The surface that this antibody Fv covered on its target, a plasmid stabilization system protein from Methanomicrobiales, was mostly helical. It comprised two helical stretches, the short loop between them and part of a strand. All structures and outcomes described here were computed by a model, and none was measured.

Target sequence: MKPFDIVIIPPAERDLARLDPPSAQRIQKALADLAHEENPYRFLKRLEGNHTPPFFSLRVGKYRAILKIHNERLIIIVIEVGPRRTVYRTF

Starting design: VH: QVQLVQSGAEVKKPGASVKLSCKASGYTSTYYYNHWVRQAPGQSLEWLGWIVILNGRIQYSQKFQDRVTITRDTSARTSYMELSSLRSGDTAVYFCARLGFIPLGISADYWGKGTLVTVSS VL: DIQMTQSPDSLAVSLGERATINCKSSQSLHDDDSNTDFLAWYQQKPGQPPKVLIYWGSRRASGVPDRFSASGSGTDFTLTISSLQAADVAVYYCHQSRTTSSTFGQGTKVEIK

Predicted starting complex, target first:
Amino acid sequence: MKPFDIVIIPPAERDLARLDPPSAQRIQKALADLAHEENPYRFLKRLEGNHTPPFFSLRVGKYRAILKIHNERLIIIVIEVGPRRTVYRTF
Amino acid sequence: QVQLVQSGAEVKKPGASVKLSCKASGYTSTYYYNHWVRQAPGQSLEWLGWIVILNGRIQYSQKFQDRVTITRDTSARTSYMELSSLRSGDTAVYFCARLGFIPLGISADYWGKGTLVTVSS
Amino acid sequence: DIQMTQSPDSLAVSLGERATINCKSSQSLHDDDSNTDFLAWYQQKPGQPPKVLIYWGSRRASGVPDRFSASGSGTDFTLTISSLQAADVAVYYCHQSRTTSSTFGQGTKVEIK
């Protein structure tokens, strides 16, 4: 099985550059694992919008990678802190 | 093809400073960690610090923080390392390396060939 | 800072025999979120820069022969060369990337007996 190629575009590069090395490495590992999946959609949440191709999110601990899949490539658009996990606990 | 091209060998007297350069060629990305690591003849690898080329974030080794300054020029994809107050114990090969970025399970660690700095009176 | 200690400091092994190098870290290198140890192994031959052999604890880098393998987790790690060849004479370093600092072990010199 040929894995997907990963392409990290400039907004995602800037996001990764702000992370400490362990956090960036954690995200890189998650993307590498996803690229080797037979069905990567199984691990992704489809995002709403009129994007072609559609956008997806991959959760990595407190972060999520926003990506699209095109021509057997995973195109990583941004890395963001997940809103539910980074908000203050207000139980 | 990705290469880290380092500046040429230097001979310095004790008390002087040296500034070495490391230029990345073949890259489209400036996000990576550019590390500086030295090795005295017959000795172990010693990590000096890293800089992110894209945004200038820096971490220094505790041992060297008082004498090492690492800078970068993002548009030139170049890192610089300056070591001040040189002494004979600073004679070493100084490597730059791209560590800690490994997309897709492909090893992307790249090392320069190293720059020999000789400190002698 | 995480201290990295290798053993032995040097090792003489006959051609075709197994070489085993150990590395201990002062803190766990394991990341639960990725289920990965942030530990790499480097080979350095005389007059050359280091070259990564293994990263993320056990993943072999591209082009590295199958005789190189690594095991261990947390704080205790092992590099194995299953059948030593002349080309494997080198110094081997473990390296941690679990923290914002980078730390190398002191190195293990492997020679032919």

Binder residues are labelled HC (heavy chain) or LC (light chain), and all others belong to the target. Numbering is sequential along each chain and follows no antibody scheme.

At the start, the HC lay mainly along Glu13 to Pro21, while the LC faced Gln25 to Asp33. A script chose the edits, applying each set to the best design so far.

## Trial 1: CDR-L1

LC S34F + LC F38I ranked far lower than the starting design. LC Ser34 had rested against Arg26 and Lys29, and LC Phe38 against Gln25 and Arg26. The variant could not be placed reliably on the target, so crowding at the first position and a gap at the second remained conjectures.

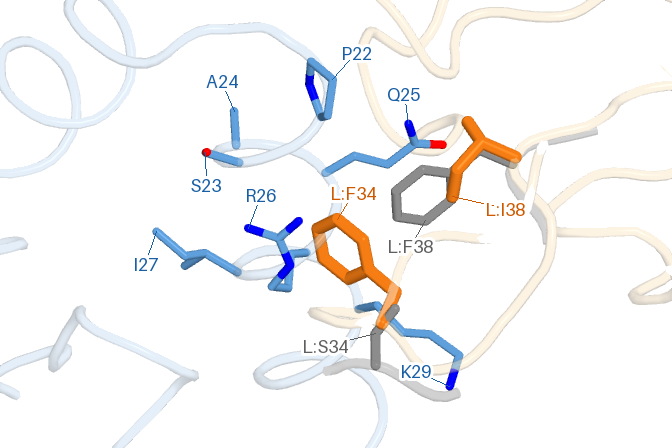
LC S34F + LC F38I overlaid on the earlier pose near Gln25, Arg26 and Lys29, with old side chains gray, new ones orange and target residues blue. Only one of the repeated predictions is pictured each time, with dashes for its possible hydrogen bonds; only those that persist from model to model count as bonds in the text.

## Trial 2: CDR-H2 and L1

Predicted affinity was lower with HC R57Y + LC T36W. The tyrosine lost the arginine's hydrogen bonds to the Ala17 and Leu19 backbone, which probably suited a long, flexible donor. The tryptophan spread across Gln25, Arg26 and Lys29, but the hydrogen bond to Lys29 disappeared, as did the salt bridge from LC Asp33 to Arg26.

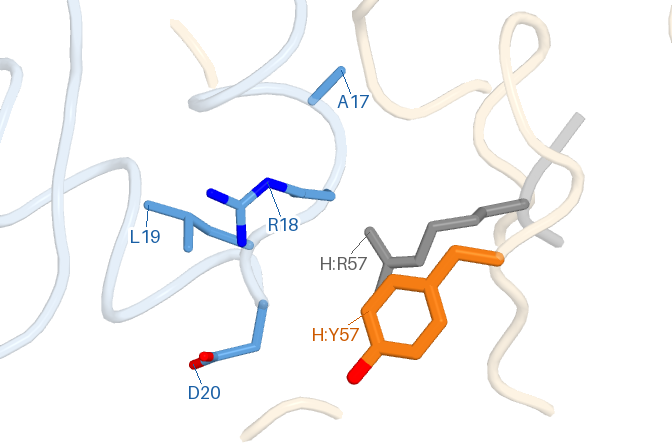
HC R57Y beside Ala17, Arg18, Leu19 and Asp20.

## Trial 3: CDR-H2, L1 and L3

HC L54D + LC F38I + LC S97N was predicted to bind much more weakly. The aspartate gave up the leucine's packing against Arg14 and Ala17 without forming a salt bridge. The isoleucine only grazed Gln25, and the asparagine lost the serine's hydrogen bonds to it, so both chains appeared to loosen.

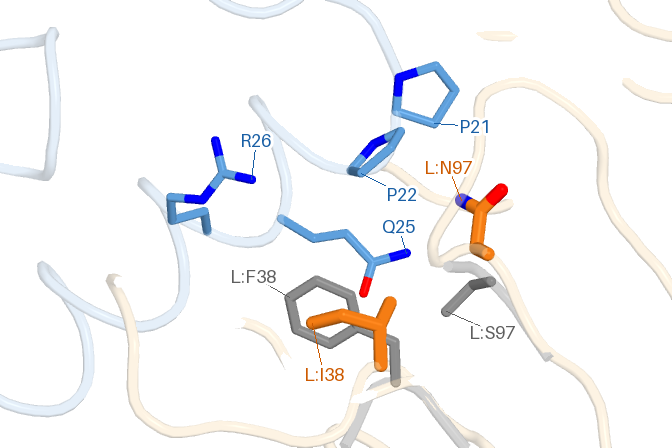
LC S97N + LC F38I near Pro22, Gln25 and Arg26.

## Trial 4: CDR-H1, H3 and L1

HC Y31F + HC G105T + LC T36M ranked higher and became the best design so far. HC Phe31 stayed against Leu16 and Ala17, and LC Met36 against Lys29, although each position lost a hydrogen bond. Nonpolar contact may have sufficed at both. LC Ser34 gained a backbone hydrogen bond to Lys29, while HC Thr105 made no lasting contact. No single edit could be credited.

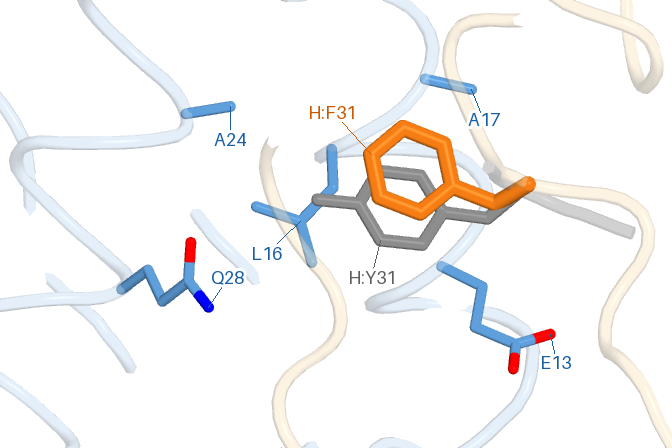
HC Y31F beside Leu16, Ala17 and Gln28.

## Trial 5: CDR-L1 and L3

LC F38E + LC S97D was computed to be strongly unfavorable. The glutamate formed a salt bridge with Arg26, and the aspartate kept a hydrogen bond to Gln25, but the ring's packing against Pro22 and Gln25 was gone. That loss, and the cost of partly burying two charges, plausibly outweighed the new ion pair.

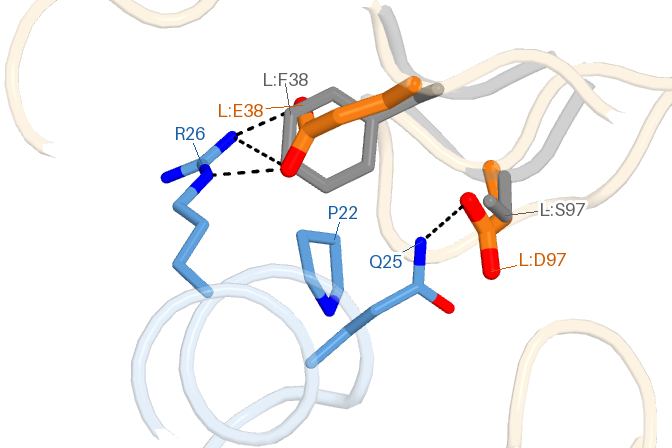
LC F38E + LC S97D facing Pro22, Gln25 and Arg26.

## Trial 6: CDR-H3, L2 and L3

With HC I102Y + LC W56D + LC T100Y, predicted affinity was much lower. HC Tyr102 gained contact with Gln28 and Lys29, and LC Tyr100 remained against Asp20. The likeliest cost was removing LC Trp56, which had hydrogen-bonded to Gln25 and covered Gln28, Lys29 and Ala32. The small aspartate scarcely reached Lys29.

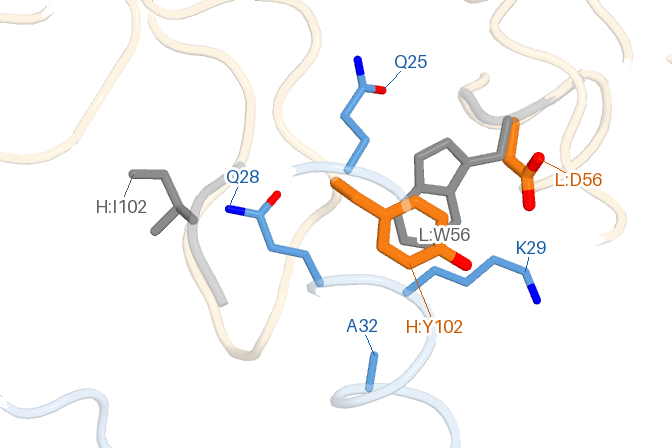
HC I102Y + LC W56D near Gln28, Lys29 and Ala32, with the old binder overlaid on the new pose.

## Trial 7: CDR-H2, H3 and L3

HC V52R + HC F101Q + HC I106H + LC T100Y ranked far lower. HC Arg52 hydrogen-bonded to the Ala17 and Leu19 backbone while HC Arg57 lost its bond to Ala17, suggesting competition for one site. The tyrosine added contact with Pro21 and Pro22, but HC Phe31 left Leu16 and HC Leu54 left Arg14. The edited CDR-H3 residues had little or no target contact before or after.

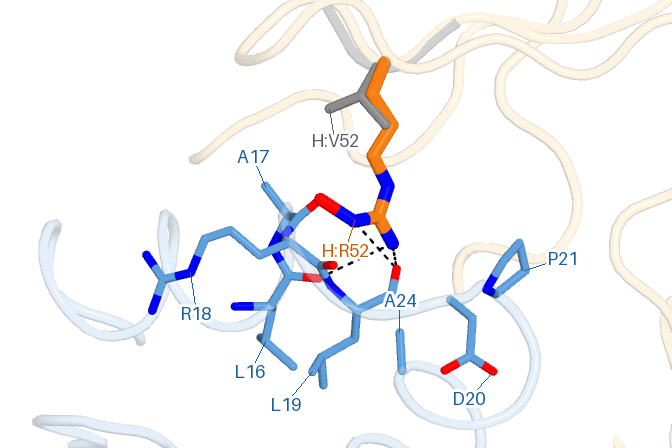
HC V52R beside Ala17, Arg18 and Leu19.

## Trial 8: CDR-H1, H2 and L3

The variant HC F31Y + HC R57N + LC T100P was predicted to bind more weakly. The restored tyrosine added contact with Glu13, but the proline drew away from Asp20. The asparagine, probably too short to replace arginine, kept the hydrogen bond to the Ala17 backbone while losing Arg18 and Leu19.

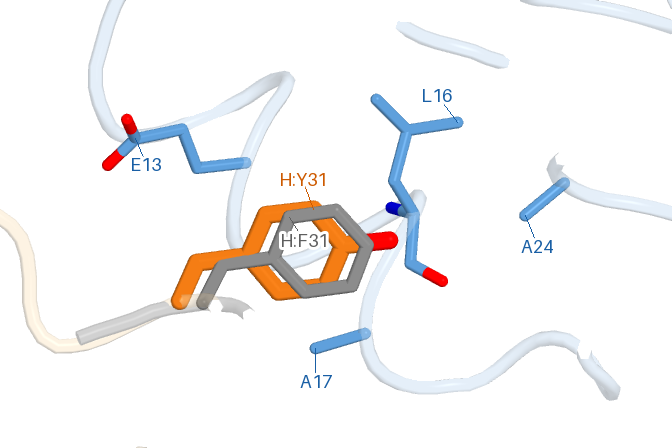
HC F31Y near Glu13, Leu16 and Ala17.

## Trial 9: CDR-H1 and L3

Predicted affinity was higher with HC Y33F + LC T100N, and both edits were carried forward. Without the hydroxyl, HC Phe33 lost a hydrogen bond to the Leu19 backbone but touched Ala24 as well as Pro21, a nonpolar patch that should suit phenylalanine. The asparagine only brushed the target, and its share of the gain was unresolved.

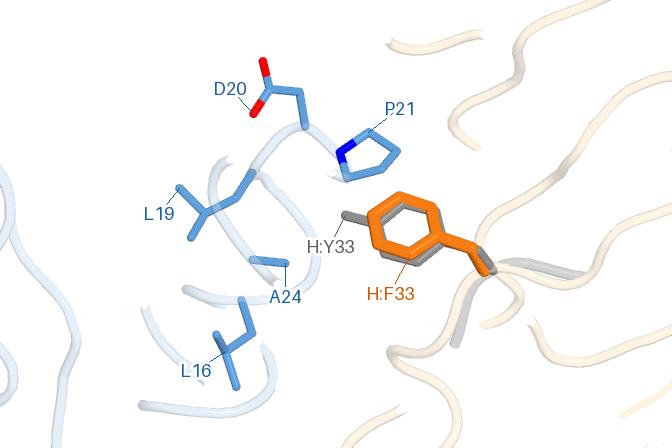
HC Y33F beside Leu19, Pro21 and Ala24.

## Trial 10: CDR-H1, H3 and L1

HC F33I + HC P103V + LC M36E was computed to be highly unfavorable. Salt bridges formed from LC Glu36 to Lys29 and from LC Asp33 to Arg26, and the valine hardly met Gln28. The isoleucine no longer reached Ala24, and LC Trp56 lost Ala32, but these modest losses did not explain so large a drop.

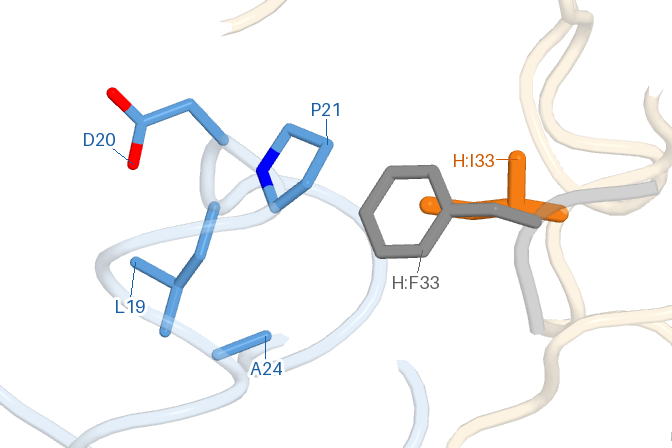
HC F33I near Pro21 and Ala24.

## Trial 11: CDR-H3 and L3

HC I106G + LC S102F left the ranking about unchanged and was not kept. Neither original residue had a stable target contact, and the glycine made none. The phenylalanine reached Pro21, but the added contact brought the pair no evident benefit.

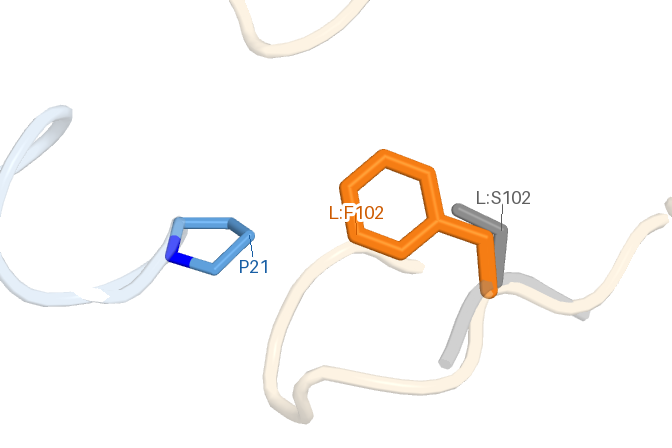
LC S102F beside Pro21.

## Trial 12: CDR-H1, H3, L2 and L3

HC F33I + HC G100I + LC W56D + LC R98I ranked far lower. This time LC Asp56 formed a salt bridge with Lys29, while HC Ile100 met Gln25 and a positive charge near Arg26 was removed. These changes apparently could not repay the loss of the tryptophan's broad face, the contact with Ala24 and the hydrogen bond from HC Ser29 to Glu13.

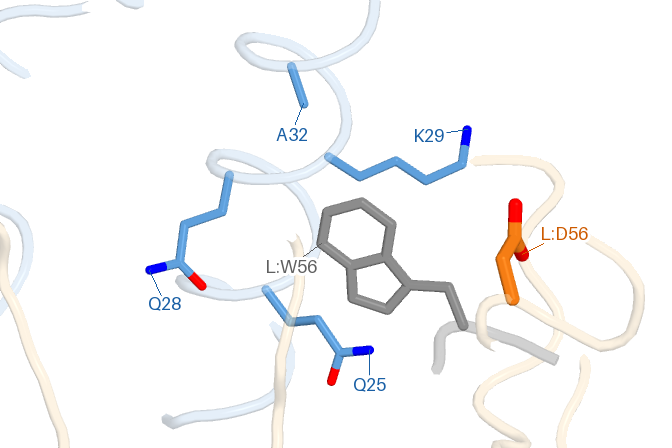
LC W56D facing Gln25, Gln28, Lys29 and Ala32.

## Trial 13: CDR-H2, H3 and L1

HC L54Y + HC I106G + HC A108L + LC D31Q was predicted to bind more tightly and became the best design so far. The tyrosine kept contact with Arg14 and hydrogen-bonded to Arg18, whose backbone also gained a bond from HC Arg57. HC Phe31 shifted from Leu16 and Ala17 toward Pro10 and Arg14. The glutamine gave up a salt bridge with Arg26, and the edited CDR-H3 residues made little or no contact. The bonds at Arg18 offered a plausible explanation, though no edit was isolated.

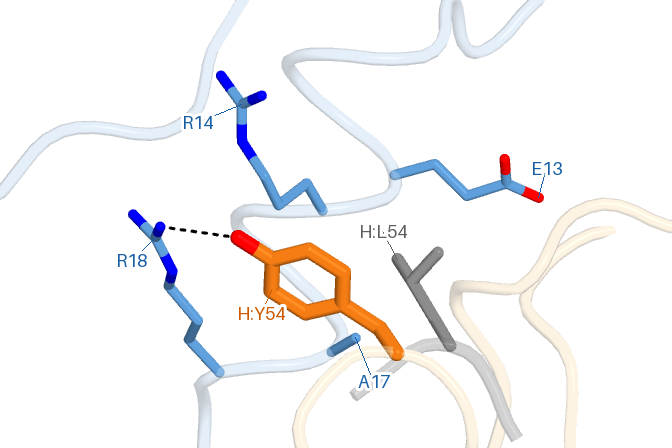
HC L54Y beside Arg14, Ala17 and Arg18.

## Trial 14: CDR-H3 and L1

Predicted affinity was much lower for HC G100S + HC L104Q + LC N35V. The serine and valine added backbone hydrogen bonds to Gln28 and Lys29, respectively. However, HC Leu104 had nestled among Ile6, Gln28, Leu31 and Ala32, a largely nonpolar site presumably ill suited to glutamine, which only skimmed Ile6. Hydrogen bonds from HC Ser29 and HC Tyr54 were also lost.

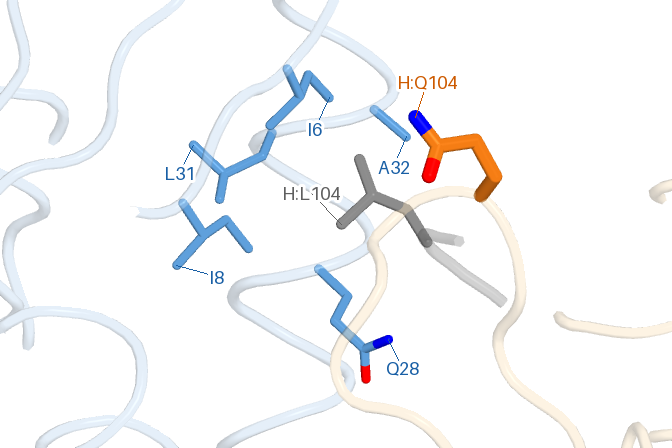
HC L104Q among Ile6, Gln28, Leu31 and Ala32.

## Trial 15: CDR-H2, H3 and L1

HC R57N + HC L104W + LC Q31W + LC S34E ranked far lower. No trustworthy complex emerged, leaving the new contacts unknown. The edits removed the arginine that bonded to the backbone from Ala17 to Leu19, and tryptophan may have been too bulky for the leucine's site.

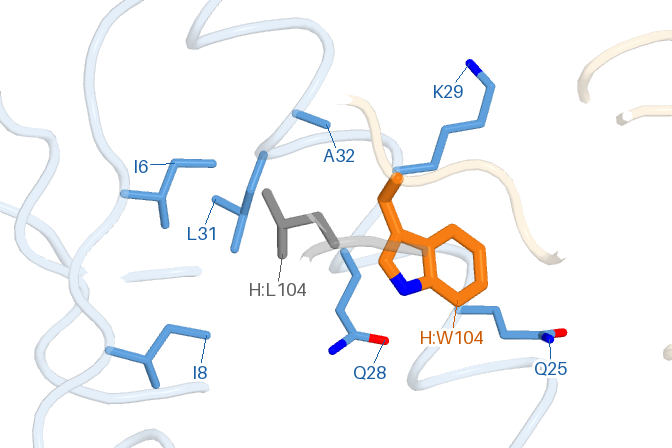
HC L104W near Ile6, Gln28, Leu31 and Ala32.

## Trial 16: CDR-H1, H2 and H3

HC F31Y + HC F33Y + HC Y54L + HC G100N was predicted to bind far more weakly. Three of these edits restored starting residues. HC Tyr33 regained its hydrogen bond to the Leu19 backbone and HC Asn100 made one to Gln28, but both bonds to Arg18 and the contact with Pro10 disappeared. Hydrogen bonds gained in one place did not seem to replace those lost in another.

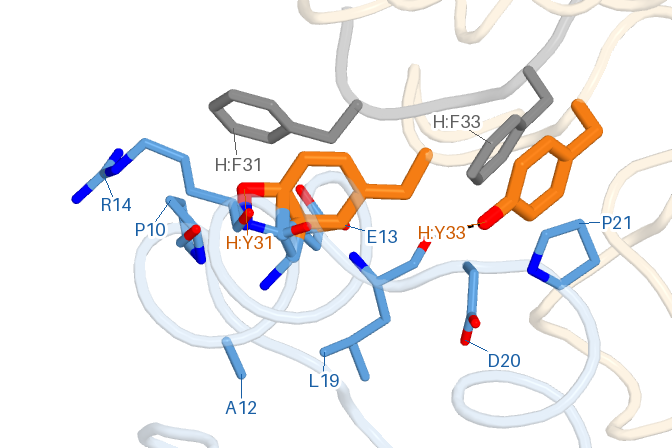
HC F31Y + HC F33Y near Pro10, Glu13, Leu19 and Pro21.

## Trial 17: CDR-H3, L1 and L2

HC T105S + LC D33N + LC R59K was computed to be strongly unfavorable. The first two positions remained at the fringe of the interface. LC Arg59 had lain against Lys29 and formed a salt bridge with target Asp33, whereas lysine held neither, suggesting that the guanidinium group mattered beyond its charge. HC Tyr54 also lost its bond to Arg18, and HC Ile102 left Ile6.

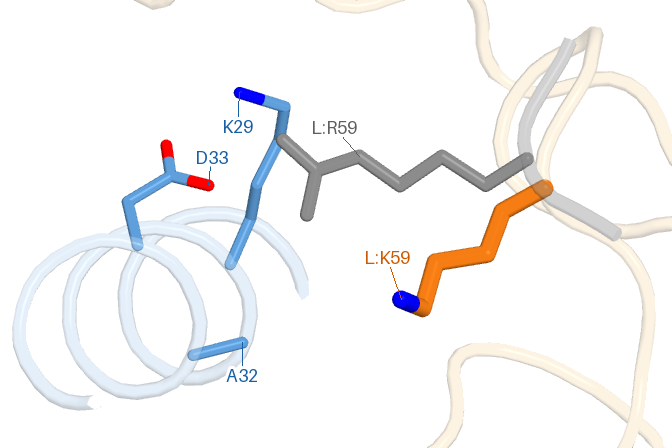
LC R59K beside target Lys29, Ala32 and Asp33.

## Trial 18: CDR-H3 and L1

HC F101R + HC L104M + LC M36E + LC F38M ranked far lower. All four original residues had packed against the target, with HC Phe101 spanning Glu13, Leu16, Ala17 and Gln28. Introducing two charges may have disrupted this layer, but the variant's placement was too uncertain to tell.

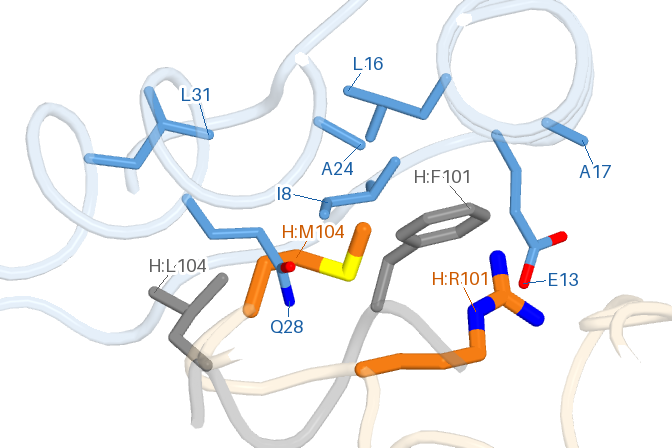
HC F101R + HC L104M overlaid on the earlier pose near Leu16, Ala17, Gln28 and Leu31.

## What the predictions favored

The best design overall came from trial 13 and ranked far higher than the start. It carried HC Y31F + Y33F + L54Y + G105T + I106G + A108L and LC D31Q + T36M + T100N.

Final design: VH: QVQLVQSGAEVKKPGASVKLSCKASGYTSTFYFNHWVRQAPGQSLEWLGWIVIYNGRIQYSQKFQDRVTITRDTSARTSYMELSSLRSGDTAVYFCARLGFIPLTGSLDYWGKGTLVTVSS VL: DIQMTQSPDSLAVSLGERATINCKSSQSLHQDDSNMDFLAWYQQKPGQPPKVLIYWGSRRASGVPDRFSASGSGTDFTLTISSLQAADVAVYYCHQSRTNSSTFGQGTKVEIK

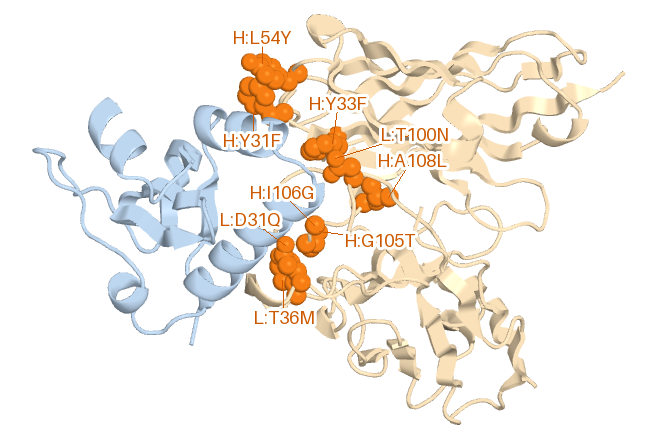
The final complex, with the target pale blue, the binder pale orange and side chains that differ from the start as orange spheres.

Because edits always came in groups, preferences at single positions remained inferences. From Pro10 to Pro21, the predictions favored aromatic packing by HC Phe31, HC Phe33 and HC Phe101, alongside the unedited HC Trp50. They also favored hydrogen bonds from HC Tyr54 to Arg18 and from a long donor, HC Arg57, to the neighboring backbone.

Around Gln25 to Asp33, they favored a medium-sized aliphatic residue at HC Leu104, aromatic faces at LC Phe38 and LC Trp56, and a flexible nonpolar chain at LC Met36. The small hydroxyl of LC Ser97 served Gln25, and LC Arg59 paired with target Asp33.

The predictions generally disfavored shrinking the aromatic residues, replacing HC Arg57 or LC Arg59, and making HC Leu104 polar. Although the target presented several basic side chains, every variant that exchanged a packing residue for an acid ranked far lower, even when a salt bridge formed.